Mutations in a minibinder against a Legionella helix-turn-helix protein

The target was a helix-turn-helix protein from Legionella, or possibly one domain of it, with this sequence: MNDYIGSSFDEFLEEENLWVEMEVLAIKRPLIKQIAEYLKENKLSKTDFAKQMKINVSQLNRFLDSKNANLNLKNLVALAKALGKQVEVNFVD

The site was a helical surface near its amino terminus, bearing both hydrophobic and charged side chains. The binder began as this 70-residue, three-helix design: PSLAEIEARLERLIRDGAERLASEGNTARESSEILREVLREAGEILSAVDDPSDAASLRQQVVERLKEIL

Predicted structure:
């Protein structure tokens, strides 16, 4: 494996598919926090919240798992609706 | 720089990153930008490691530590 000056760590991250994984976890972090705060403020269990957003608890648990880099856009929109919020996504520089 | 110096710089970088990620009110974009900045700086610090075995070990340790704070 060739190491480039200033980019060998980037190559490591890409070869291990870690770049995308960690980026998703970083994106999820504030969203998980918002959901946790909502549950606390409204005294809702995860089961009650899953029922409210009309998904099963396992789908909610997968989203709330801070080590799971899988992110389903349909579930994200359902989460936002349950919080009374909207999702905005754009590809940016 | 000695290996110990490099390790100390990486530890400080990760600790500072964890504090920034823990800040209240971060948007998803802000959290992504913090991660990207930490990864860029880690790459720069790691480029100073001469021994390929040490570099490989430290790269894995950095990723493990970042996954812990994310």

All structures and effects described here were computed, and none was measured. Each step mutated the best design so far, which was replaced only when predicted binding improved.

The first step changed binder leucine 21 to phenylalanine, arginine 36 to lysine and leucine 70 to phenylalanine, and the result was predicted to bind more weakly. Position 36 lost its salt bridge to target Glu23, position 21 its backbone hydrogen bond to target Arg29, and position 70 its contact with target Ala26. Any of these losses could have contributed.

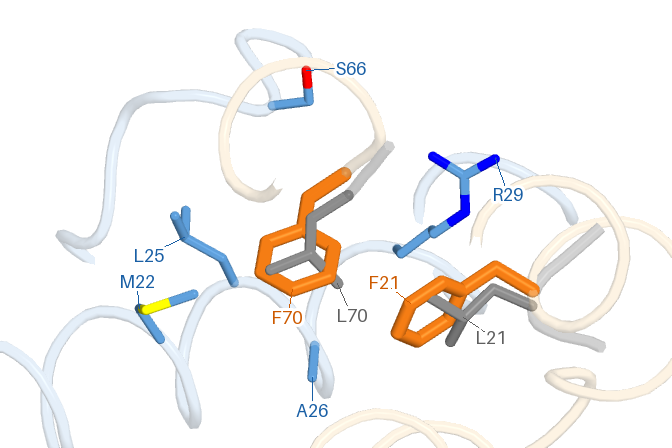
Leucines 70 and 21 to phenylalanine, with old side chains in gray, new ones in orange and target residues, including Met22, Leu25, Ala26 and Arg29, in blue. Dashes in these pictures mark polar contacts in a single prediction; the description keeps to bonds found in a majority of the models.

Mutating leucine 35 to phenylalanine, in helix 2, made predicted binding far weaker. The ring kept leucine's contacts with target Met22 and Ala26 and reached Glu23, but binder Leu39 left target Met22 and binder Lys67 lost its salt bridge to target Glu21. The larger residue probably disturbed the surrounding fit.

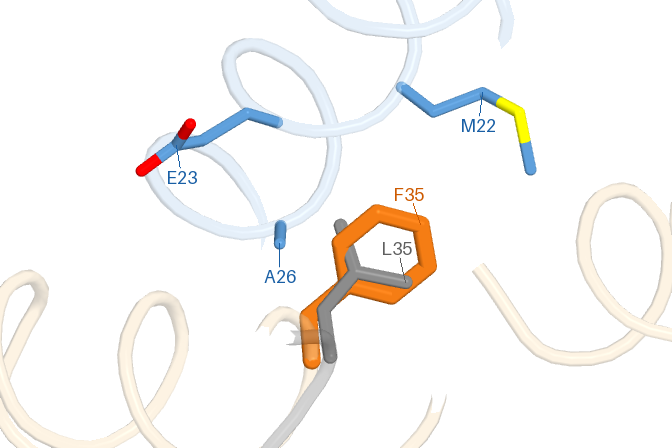
Leucine 35 to phenylalanine, with target Met22, Glu23 and Ala26.

Glutamine 60 to phenylalanine, in helix 3, left predicted binding about the same and was not kept. Glutamine had rested against target Phe12, whereas the new ring only grazed it, making no substantial aromatic contact.

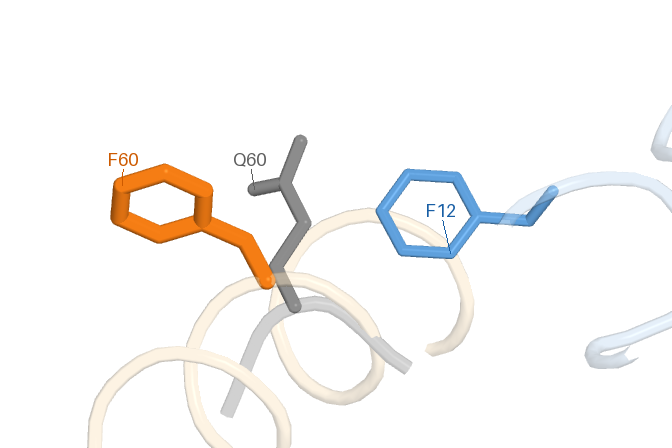
Glutamine 60 to phenylalanine, beside target Phe12.

With leucine 21 to tryptophan, alanine 28 to leucine and leucine 39 to valine, the design was predicted to bind more weakly. Trp21 still met target Arg29 and Leu28 added target Leu31, but the shorter Val39 no longer reached target Met22, nor did binder Leu70. Poorer coverage of that methionine may have outweighed the gains.

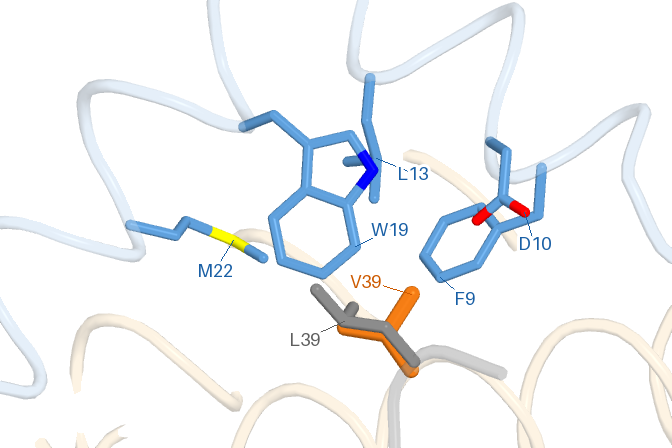
Leucine 39 to valine, with target Phe9, Leu13, Trp19 and Met22.

The next step combined glutamate 24 to aspartate, arginine 29 to aspartate, leucine 35 to proline and glutamine 60 to methionine. Predicted binding was far weaker, and the binder could not be placed reliably. Proline may have disrupted helix 2, although its effect was not isolated.

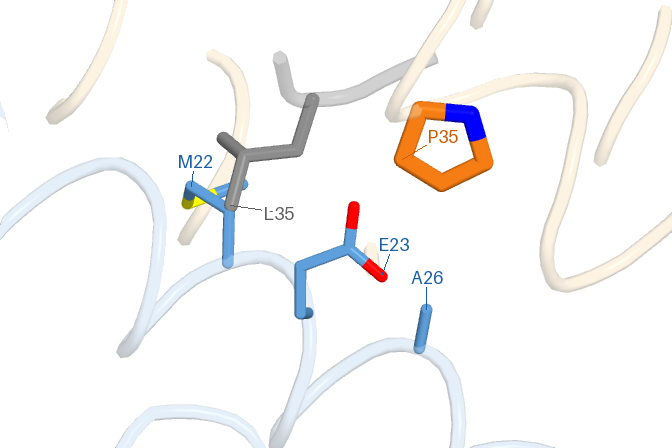
Leucine 35 to proline, with target Met22, Glu23 and Ala26.

Asparagine 26 to glutamate, in the loop after helix 1, gave a design predicted to bind more tightly, and it was carried forward. Both side chains only brushed target Pro30, with glutamate also approaching Gln34, so direct contacts did not explain the gain.

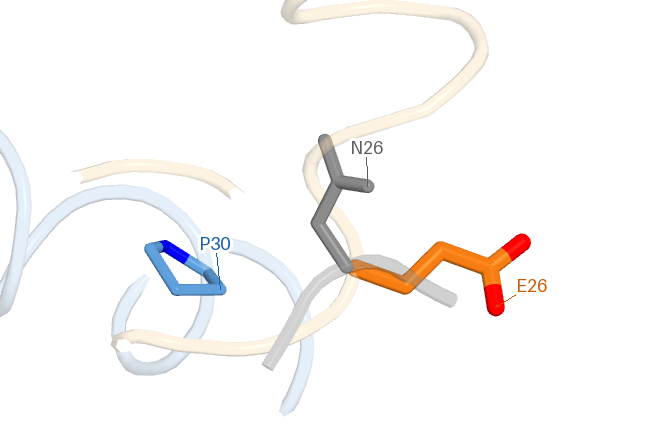
Asparagine 26 to glutamate, near target Pro30.

On this new background, leucine 21 to asparagine weakened predicted binding greatly. The helix 1 leucine had lain against target Arg29, which asparagine scarcely reached, and binder Leu70 lost target Leu25 and Ala26. A small polar residue was probably a poor partner for the arginine's hydrocarbon stem.

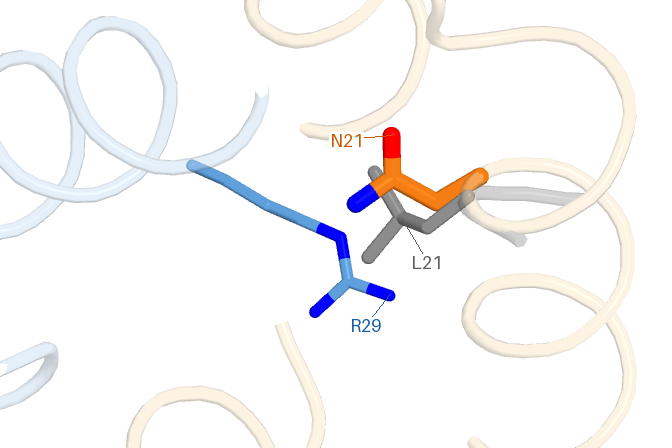
Leucine 21 to asparagine, beside target Arg29.

A design carrying alanine 22 to glutamate, serine 32 to leucine, leucine 46 to aspartate and arginine 59 to glycine was predicted to bind far more weakly. Glu22 formed salt bridges with target Arg29 and Lys33, while Leu32 traded a hydrogen bond to target Glu23 for packing. Asp46 and Gly59 nearly lost touch with target Phe9, and uncovering that ring plausibly cost more than the bridges supplied.

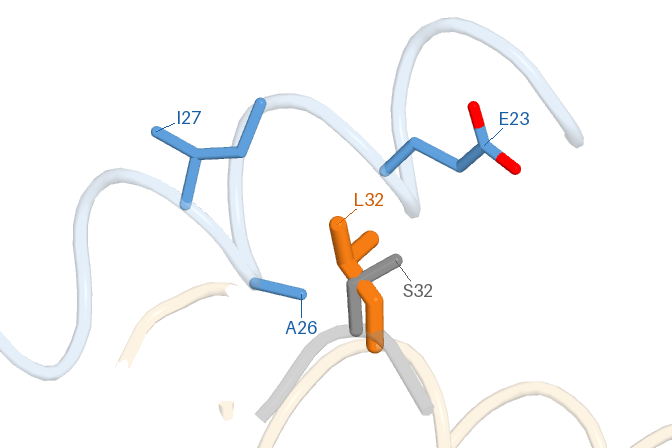
Serine 32 to leucine, with target Glu23, Ala26 and Ile27.

Arginine 36 to methionine, glycine 43 to isoleucine and valine 63 to tyrosine together made predicted binding far weaker, leaving no dependable model of the complex. Methionine could not replace the salt bridge to target Glu23. The other two mutations added bulk near target Phe9 and may have crowded it.

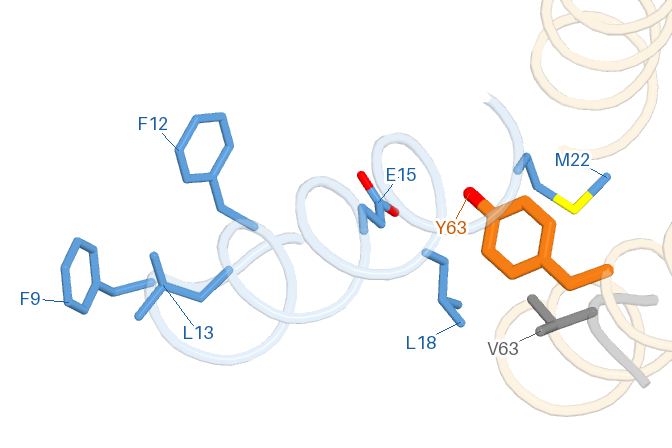
Valine 63 to tyrosine, with target Phe9, Phe12, Leu13, Leu18 and Met22.

Lysine 67 to methionine, in helix 3, had no appreciable effect on predicted binding and was not retained. The salt bridge to target Glu21 disappeared, while contact with target Met22 persisted and binder Leu70 regained it. The bridge appeared dispensable, or was offset by packing.

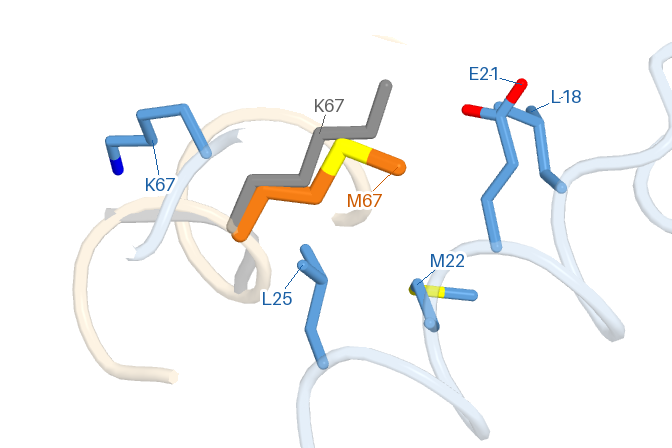
Binder lysine 67 to methionine, with target Leu18, Glu21, Met22 and Leu25.

After mutation of serine 32 to arginine, in helix 2, the design was predicted to bind more weakly. Serine had hydrogen-bonded to target Glu23, whereas arginine lay along Glu23 and Ile27 without forming a salt bridge. A long side chain with an unpaired charge probably suited this spot poorly.

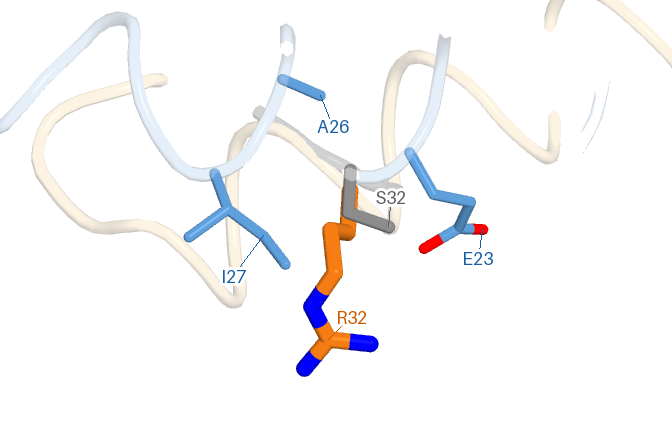
Serine 32 to arginine, with target Glu23, Ala26 and Ile27.

Arginine 59 to tyrosine, valine 63 to proline and leucine 66 to alanine, all in helix 3, weakened predicted binding. Tyr59 covered target Ser8, Phe9 and Phe12, but positions 63 and 66 both lost target Met22. Proline, which lacks the backbone hydrogen used in helical bonding, may also have strained the helix.

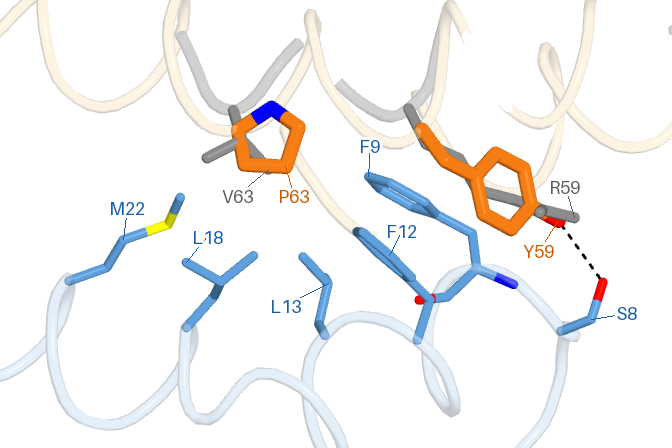
Valine 63 to proline and arginine 59 to tyrosine, with target Ser8, Phe9, Phe12, Leu18 and Met22.

Serine 32 to threonine, arginine 59 to tyrosine, valine 63 to alanine and lysine 67 to methionine yielded a design predicted to bind more tightly, and all four were kept. Thr32 exchanged the hydrogen bond to target Glu23 for contact with Ala26. Tyr59 again covered target Ser8, Phe9 and Phe12, Met67 lay against target Met22 and Leu25, and Ala63 made only glancing contacts. Nonpolar packing may have improved overall, but no single mutation could be credited.

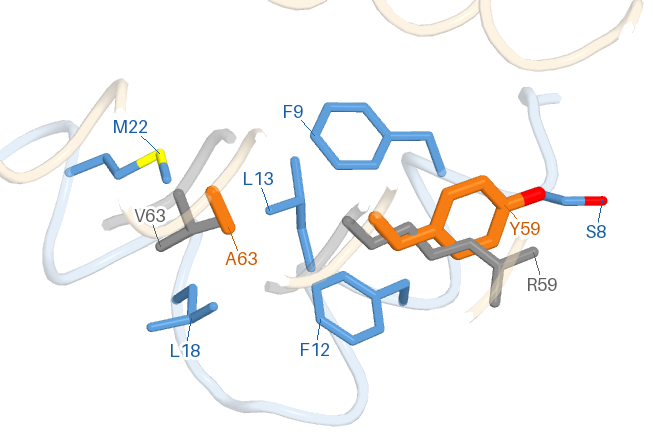
Arginine 59 to tyrosine and valine 63 to alanine, with target Ser8, Phe9, Phe12, Leu18 and Met22.

Alanine 18 to lysine, alanine 22 to aspartate and leucine 39 to isoleucine tightened predicted binding, and this became the best design so far. Asp22 formed salt bridges with target Arg29 and Lys33, which alanine had hardly reached. These may have outweighed the like charge that Lys18 brought near target Arg29. Ile39 kept target Phe9 and Leu13 but gave up Trp19 and Met22.

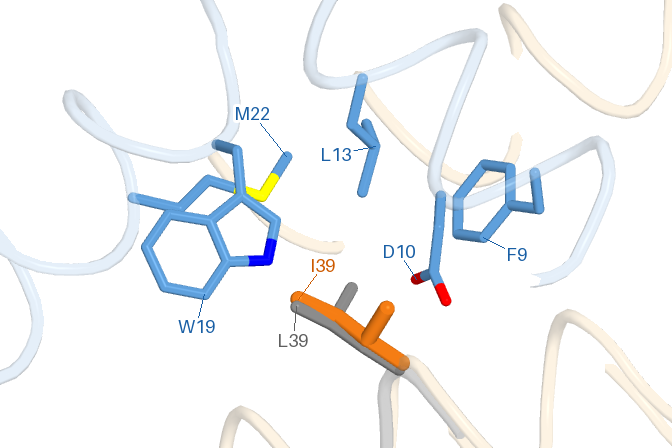
Leucine 39 to isoleucine, with target Phe9, Leu13, Trp19 and Met22.

With glutamine 60 to glutamate, predicted binding was essentially unchanged, so glutamine stayed. Glutamate made fuller contact with target Phe12, but that contact seemed to matter little.

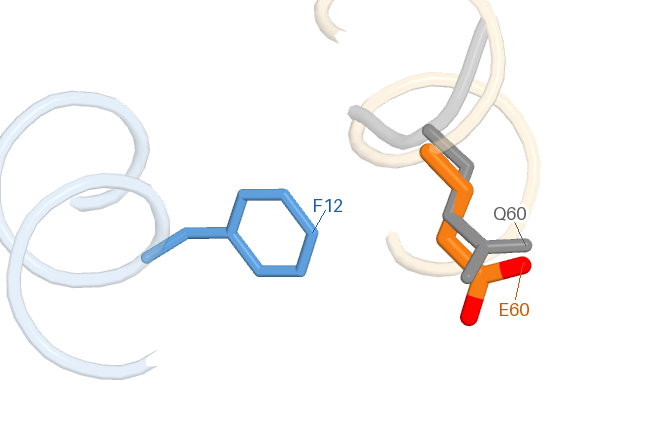
Glutamine 60 to glutamate, beside target Phe12.

The combination of leucine 21 to tryptophan, glycine 25 to leucine, arginine 36 to glutamate and alanine 42 to glycine was predicted to bind more weakly. Trp21 stayed on target Arg29, and Leu25 added little contact. Likelier causes were Glu36, which replaced the salt bridge to target Glu23 with a like charge, and Gly42, which lost target Phe9.

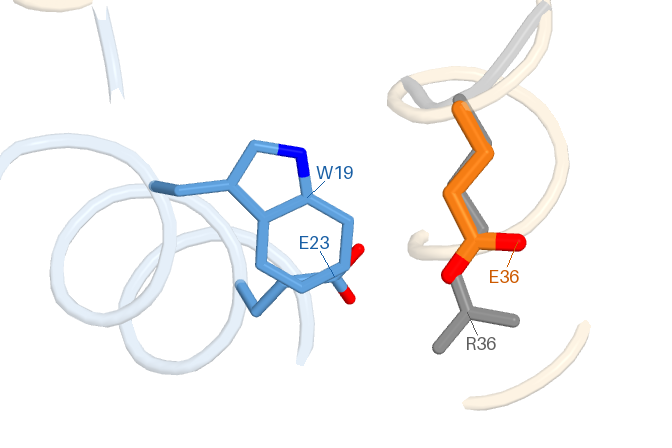
Arginine 36 to glutamate, with target Trp19 and Glu23.

Serine 31 to valine, in helix 2, led to weaker predicted binding. Serine had hydrogen-bonded to the backbone of target Ala26 and touched Pro30. Valine met target Ala26 and Arg29, but binder Thr32 and Leu35 both lost contact with that alanine, suggesting that the branched side chain held the helix away.

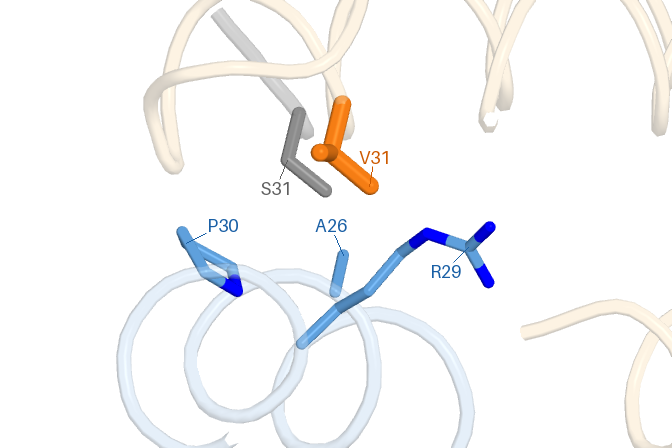
Serine 31 to valine, with target Ala26, Arg29 and Pro30.

The best design overall was predicted to bind far more tightly than the starting design, with a confidently modelled interface. It had acquired Lys18, Asp22, Glu26, Thr32, Ile39, Tyr59, Ala63 and Met67, giving this sequence: PSLAEIEARLERLIRDGKERLDSEGETARESTEILREVIREAGEILSAVDDPSDAASLYQQVAERLMEIL

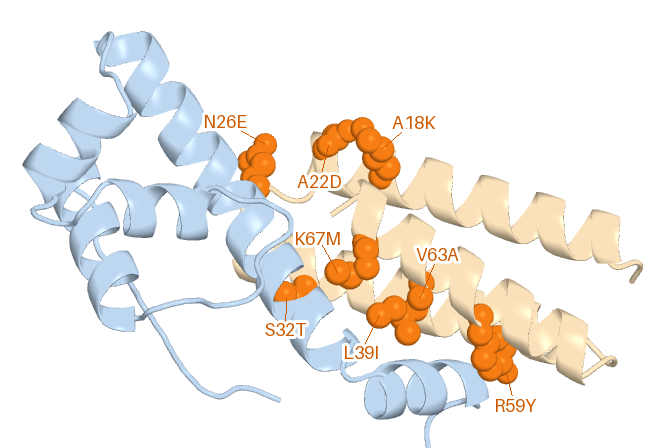
The final complex, with the target in pale blue, the binder in pale orange and side chains that differ from the start as orange spheres.

The predictions favored a binder that covered two hydrophobic patches. Binder Ile39, Ala42, Leu46, Tyr59, Val62 and Leu66 surrounded target Phe9, while binder Leu35, Leu66, Met67 and Leu70 covered target Met22, Leu25 and Ala26. Complementary charges flanked these patches, with binder Arg36 facing target Glu23 and binder Asp22 facing target Arg29 and Lys33, although neither pairing was tested alone.

Single mutations in the binder supported leucine at 21 and 35, glutamate at 26, serine at 31 and a small residue at 32, whereas position 60 was tolerant. They argued against a small polar residue at 21, valine at 31, arginine at 32 and an aromatic ring at 35. Combined mutations suggested, less certainly, avoiding prolines in the contacting helices, a bulky residue at 63, an acid at 36 and any loss of cover over target Phe9.